A glutamate in a loop, just ahead of a short helical stretch, is the landmark of this site on the I78 family peptidase inhibitor from Sphingomonas. The binder is a nanobody of 113 residues, and both chains are numbered sequentially as shown. All structures and binding effects here come from computation rather than measurement.

Target: MTRLTPLVATGALLLVGCATLGKPAAPQPVCSADELTDYIGKPATAKLGEDIMQASGAKILQWIQPGQMVTMDFRADRLRVRLGPDNKVASANCG

Starting nanobody: DVQLQASGGGSVQAGGSLRLSCVASQNINSFNFMGWYRQVPGSQRERVALILDHSALYAGSVEGRFTISRDNAKNSIYLQMNNLKPEDSAVYYCRARNSGDYWGQGTQVTVSS

The two are predicted to dock like this:
Amino acid sequence: MTRLTPLVATGALLLVGCATLGKPAAPQPVCSADELTDYIGKPATAKLGEDIMQASGAKILQWIQPGQMVTMDFRADRLRVRLGPDNKVASANCG
Amino acid sequence: DVQLQASGGGSVQAGGSLRLSCVASQNINSFNFMGWYRQVPGSQRERVALILDHSALYAGSVEGRFTISRDNAKNSIYLQMNNLKPEDSAVYYCRARNSGDYWGQGTQVTVSS
């Protein structure tokens, strides 16, 4: 009952520079909803539309009313803002 | 290749004030927004304030106490922090976003009770 493991010193002593070297910042998508959570529940005004486009980087804003049918296409530069029956922002997503 | 340099942190007593500065290596009019974020070790980074062309957005916990502003001639944004509380202690980072996403090195803010 002898298990003889061949001695292979794997020279994989990676000196892990714990630096995941920061690659140059990857190109950001044209539209991002990451900064939009504080807009949920706010009234859908023209000013909010300007601000939310700027905070998302979107070039196109689409307001979606309750029950409105929308196309299933994708646009990387479009922000779709869904409204509740009270005309307040219910959700905001790029696409 | 954008660089952001944050400064102005330090230690203050509760109720005190600090002003943070962030200098960009390029014209800040080229960004969709700039802003301040903060992070306590072991937690996710949280948004503190954004500055847009004609408005600012604040986290509820700082509204009324913090003011973000910009000086285009100096390629800088600022965060005036008044009535500081111990829970405001964090590393503060500035951010600039356009097609790229750029972060500065942080500046420590410590508020003792």

In the starting model, that glutamate, E35, is surrounded by the binder's F33, Y37, R47 and R95. CDR2 lies against the target's helical residues, and CDR3 reaches its strand at Q28. Each round mutates the best design so far and is compared with it. All mutations are in the binder.

Problem: Is the target predicted to be bound less tightly after R95H+G100E?

Solution: Yes, less tightly. In CDR3, R95 forms a salt bridge with the target's E35, while G100 only grazes its Q28. The variant has no reliable pose, so its contacts are unknown. A shorter, mostly neutral histidine probably cannot replace the arginine, and glutamate adds negative charge near an acidic site, but either mutation could be responsible. The starting design stays.

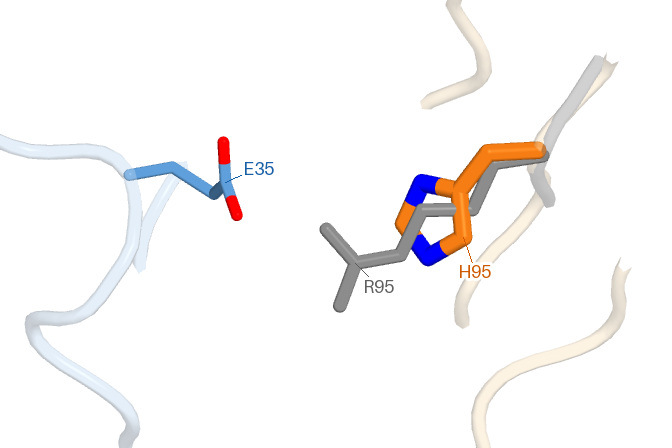
R95H is laid onto the earlier pose near the target's E35, with the old side chain gray, the new one orange and target residues blue. The close-ups each come from a single predicted structure, whose polar contacts are dashed; a bond that most other predictions lack is treated as absent in the text.

Problem: What is the expected affinity change for the H54W variant?

Solution: A decrease. H54 in CDR2 has only a glancing contact with the target's K47. Tryptophan may be too bulky beside this helix, although the variant cannot be placed confidently enough to tell. It is dropped.

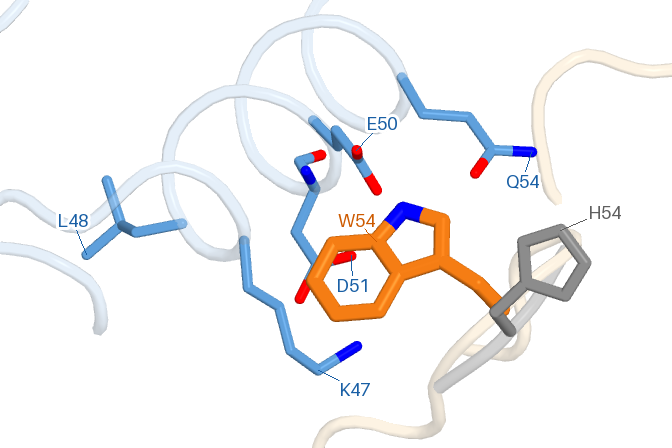
H54W is laid onto the earlier pose beside the target's K47, E50, D51 and Q54.

Problem: Might the D101S variant be expected to bind the target more poorly?

Solution: No; it should bind better. Both aspartate and serine at this CDR3 position rest against the target's Q28. Elsewhere, the binder's R47 gains a hydrogen bond to the backbone of the target's D34. A small, uncharged side chain plausibly sits more easily against the strand and avoids repulsion from the acidic patch. D101S is carried forward.

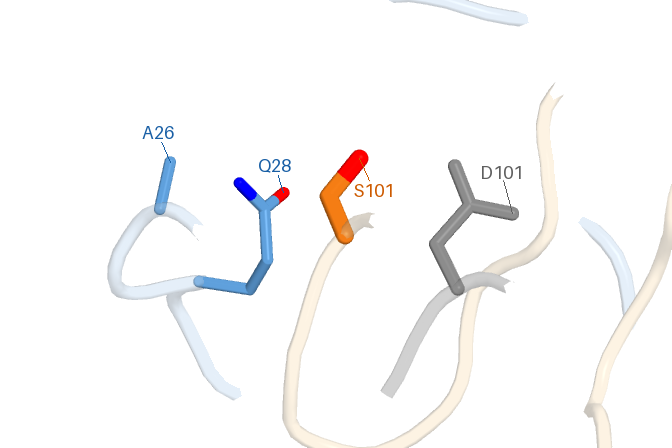
D101S is shown with the target's A26 and Q28.

Problem: I only have budget for variants predicted to improve binding. Does N32H+S55Y qualify?

Solution: It doesn't; predicted binding goes down sharply. N32 in CDR1 makes a backbone hydrogen bond to the target's Q54, and S55 in CDR2 hydrogen bonds to its D51. Rings in place of these small side chains may crowd the helix, but no dependable pose emerges and the two effects cannot be separated.

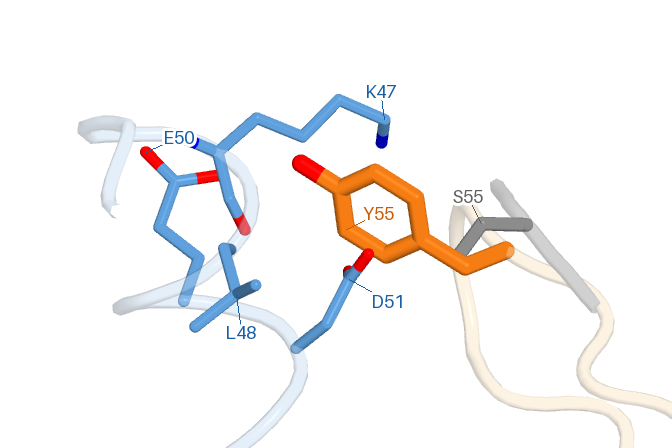
S55Y is laid onto the earlier pose near the target's K47, E50 and D51.

Problem: Could you assess whether D53E+S55L is predicted to make this a better or a worse binder?

Solution: A much worse binder. D53 in CDR2 hydrogen bonds to and packs against the target's Q54, and S55 pairs with its D51. Glutamate could carry the negative charge closer to the target's acids, while leucine puts hydrophobic bulk beside a carboxylate. Both explanations are tentative, since the variant's placement is uncertain.

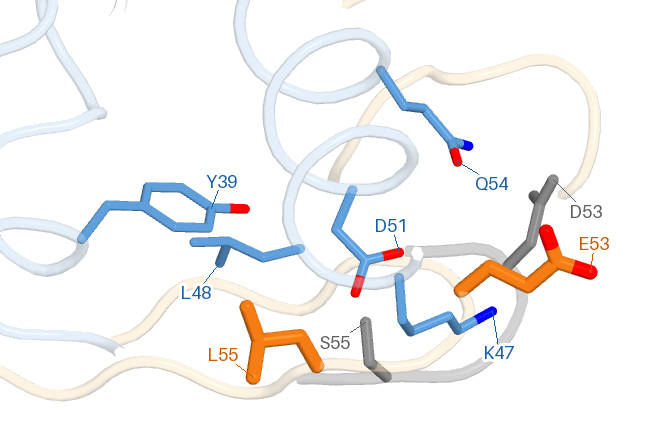
D53E+S55L is shown with the target's Y39, K47, D51 and Q54.

Problem: Would the A59K variant hurt the binder's modelled grip on the target?

Solution: No, binding should hold steady. Alanine and lysine at this CDR2 position both just brush the target's D38. No salt bridge appears, which suggests that an opposite charge adds little unless it is positioned to pair. Alanine is retained.

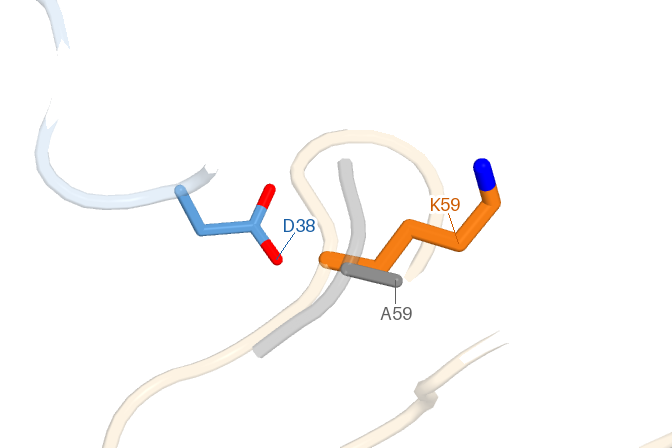
A59K is shown with the target's D38.

Problem: Is the target expected to be held less tightly after L50Y+R95N?

Solution: Yes, far less tightly. Both original residues meet the target's E35, L50 of CDR2 by packing and R95 by a salt bridge. Asparagine lacks arginine's reach and charge, and tyrosine may overfill the leucine's space. No trustworthy pose is available to distinguish these possibilities.

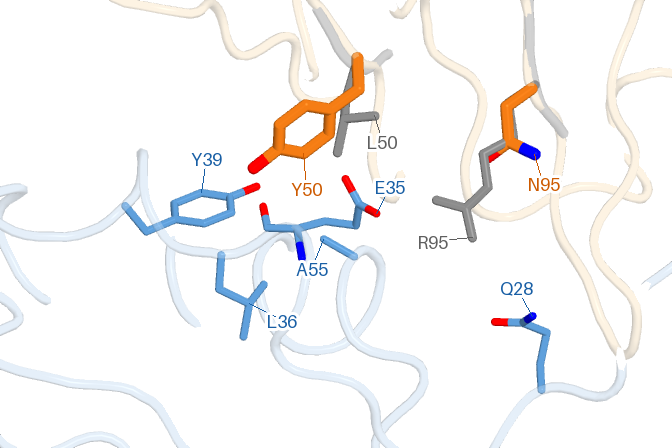
L50Y+R95N is laid onto the earlier pose with the target's Q28, E35, Y39 and A55.

Problem: What affinity change is predicted for R97F?

Solution: A large decrease. R97 in CDR3 lies along the target's Q28 and hydrogen bonds to the backbone of its P29. The variant's pose is unresolved, but a phenylalanine side chain cannot donate that bond. This single mutation suggests that the position needs a long polar donor and that a hydrophobic ring is no substitute.

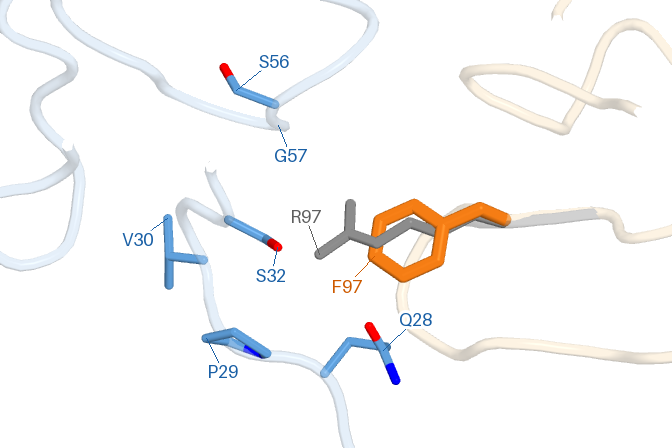
R97F is laid onto the earlier pose near the target's Q28, P29 and V30.

Problem: Might Y58N+Y102S be expected to bind more poorly?

Solution: Yes, much poorer binding is expected. Y58 in CDR2 hardly reaches the target's D38, whereas Y102 in CDR3 packs against its A25. Removing the rings may cost that packing or loosen the nanobody's own loops. With no credible pose, the cause remains open.

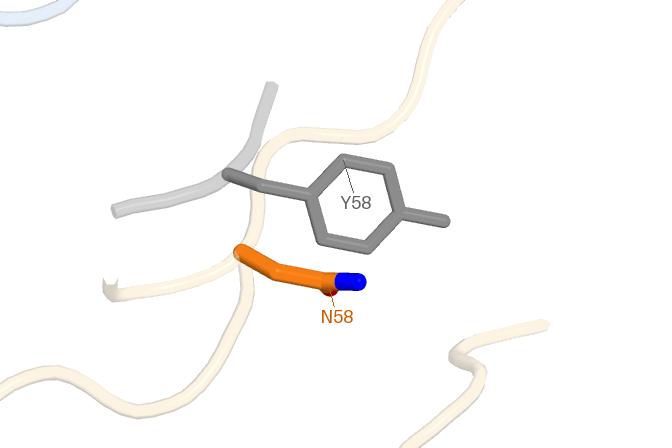
Y58N is shown with no target residue close enough to be drawn.

Problem: Only predicted gains in binding fit my budget. Does R95Q+S101Q qualify?

Solution: It doesn't; computed binding falls steeply. Glutamine cannot reproduce the salt bridge from R95 to the target's E35, and it enlarges position 101 against the target's Q28. The variant cannot be positioned reliably. Every replacement of R95 has fared poorly, which points to its charge, though each came with a second mutation.

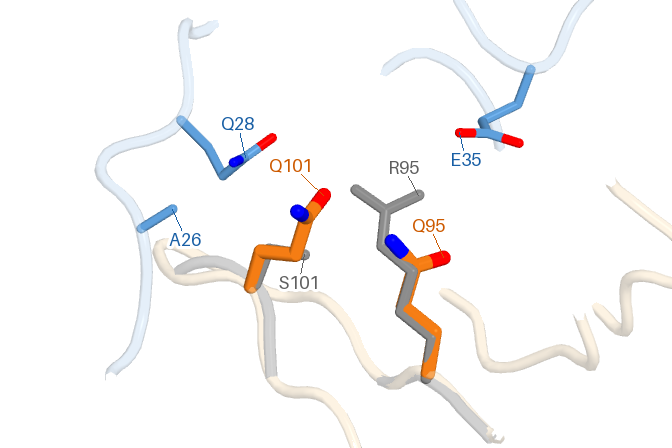
R95Q+S101Q is laid onto the earlier pose with the target's A26, Q28 and E35.

Problem: Is S55G predicted to make this a better or a worse binder?

Solution: Neither; it stays comparable. The serine's hydrogen bond to the target's D51 disappears, and glycine merely skims its K47. That bond therefore seems dispensable, so any harm from tyrosine or leucine here more likely comes from bulk. Serine stays.

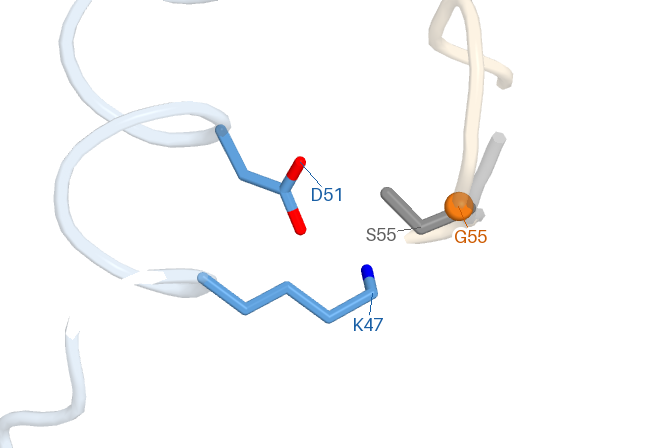
S55G is shown with the target's K47 and D51.

Problem: Would D53R+G100Y weaken the binder's predicted grip?

Solution: No, it should improve it. G100 barely meets the target's A26 and Q28, but tyrosine packs on A26 and P27, whose nonpolar surfaces suit a ring. R53 keeps the backbone hydrogen bond to the target's Q54 while giving up aspartate's other contacts there, and its positive charge may suit the acidic surroundings.

Elsewhere, the binder's R95 gains a hydrogen bond to the target's Q28, while N32 loses its bond to Q54 and R47 its bond to D34. Neither mutation can be credited alone, and both are carried forward.

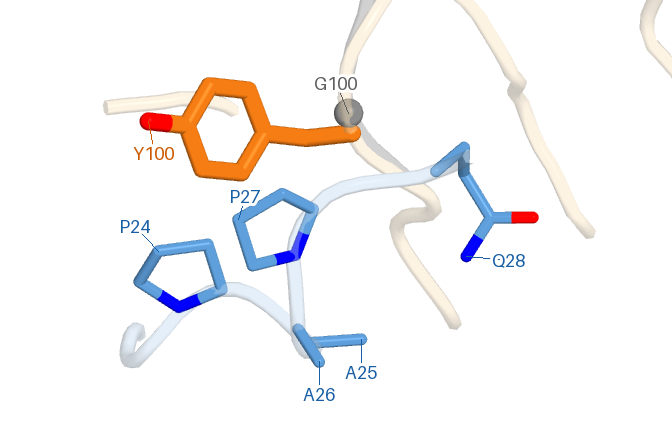
G100Y is shown along the target's P24, A25, A26, P27 and Q28.

Problem: Will the target be bound less tightly in the model after N32L?

Solution: No, more tightly. By now N32 only grazes the target's Q54 and G57, and leucine does the same, so the contacts do not explain the predicted gain. N32L joins the best design so far.

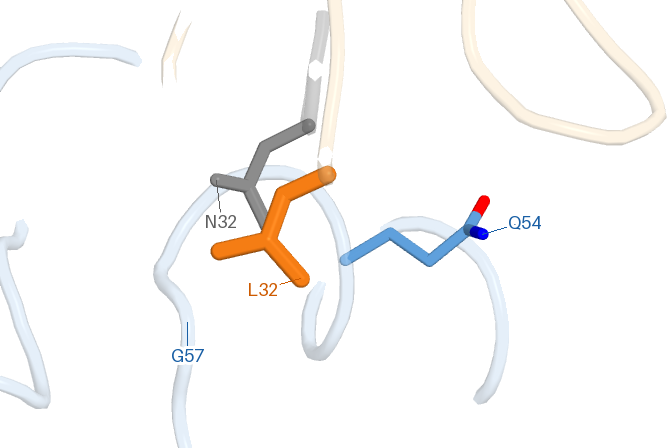
N32L is shown with the target's Q54 and G57.

Problem: What is the expected affinity change for S101Y?

Solution: A large decrease. At this stage, S101 packs on the target's Q28 and shares a backbone-to-backbone hydrogen bond with its A26. Tyrosine keeps the packing but loses the bond. The binder's R95 and R97 also lose their contacts with Q28, and Y102 comes away from the target's A25. The ring appears to pry CDR3 off the strand, and serine stays.

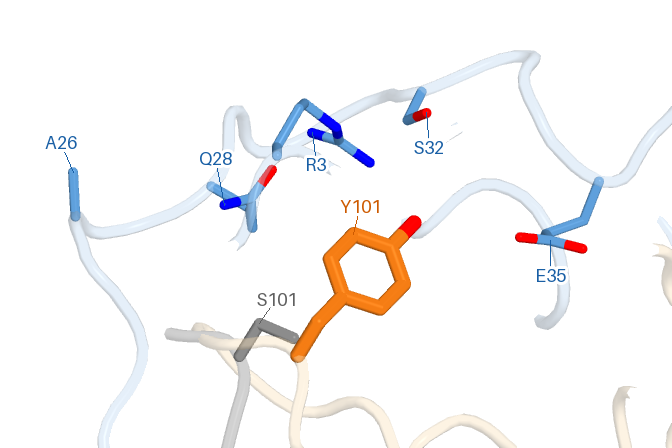
S101Y is shown with target residues including A26, Q28 and E35.

Problem: Might S101H be expected to bind the target more poorly?

Solution: Yes, far poorer binding is expected. Histidine also packs on the target's Q28, but the backbone bond to A26 and the bond from the binder's R95 to Q28 are lost. A new hydrogen bond from the binder's R97 to the backbone of the target's S56 evidently does not compensate. Even this smaller ring seems too large for the position.

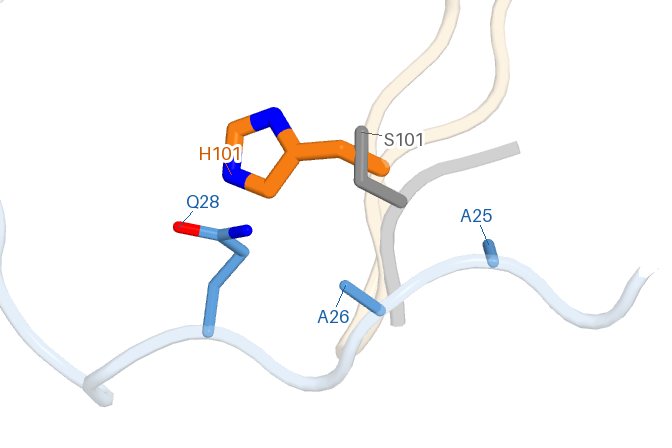
S101H is shown with the target's A25, A26 and Q28.

Problem: I can only afford variants expected to bind better. Does F33S+L57K qualify?

Solution: It doesn't; predicted binding drops greatly. F33 in CDR1 packs on the target's E35 and A55, and L57 in CDR2 on its D38 and Y39. Both mutations remove hydrophobic packing surface, which a lysine near D38 apparently cannot offset. The pose is uncertain, and neither mutation is tested alone.

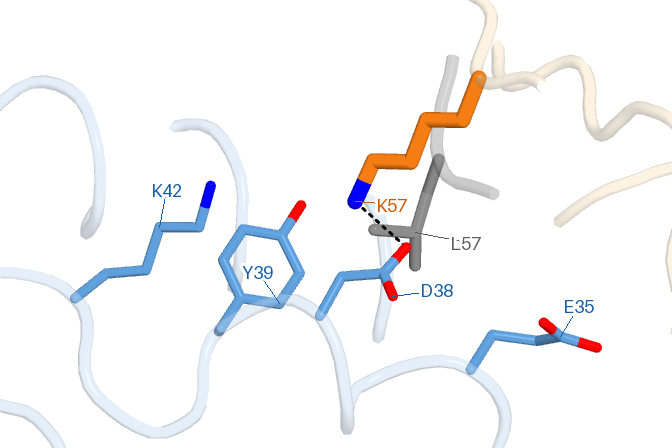
L57K is shown with the target's E35, D38, Y39 and K42.

The best design overall carries N32L+D53R+G100Y+D101S. It is predicted to bind far better than the start, with moderate confidence in the modelled interface.

Final nanobody: DVQLQASGGGSVQAGGSLRLSCVASQNINSFLFMGWYRQVPGSQRERVALILRHSALYAGSVEGRFTISRDNAKNSIYLQMNNLKPEDSAVYYCRARNSYSYWGQGTQVTVSS

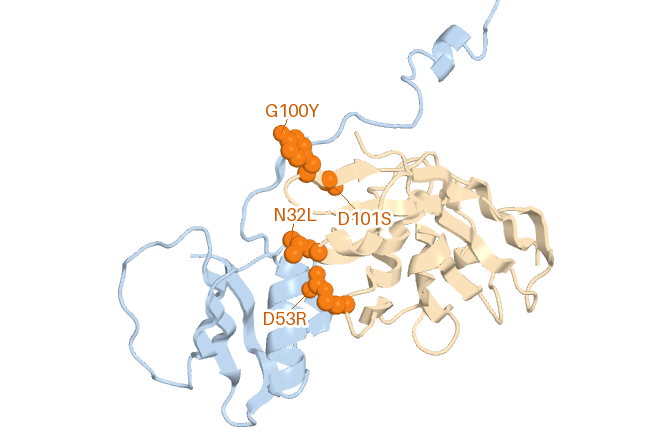
The final complex shows the target in pale blue, the binder in pale orange and the changed side chains as orange spheres.

The predictions favor a binder that meets the target's E35 and D38 with arginines, R47 pairing with both and R95 with E35, supported by a hydrogen bond from Y37. Around them, hydrophobic F33, L50, L52 and L57 cover E35 and the helical surface. Leucine is preferred at binder position 32 for reasons that remain unclear, and arginine at 53 is supported only together with Y100.

Along the target's A25 to V30, the models favor a close-fitting CDR3, with R97 donating hydrogen bonds to the backbone, Y100 and Y102 supplying rings, and a small serine at 101 allowing backbone pairing. They argue against rings at 97 or 101 and tryptophan at 54. Less certainly, because the mutations came in pairs, they also discourage bulk at 55, replacing R95 and stripping away the hydrophobic packing residues.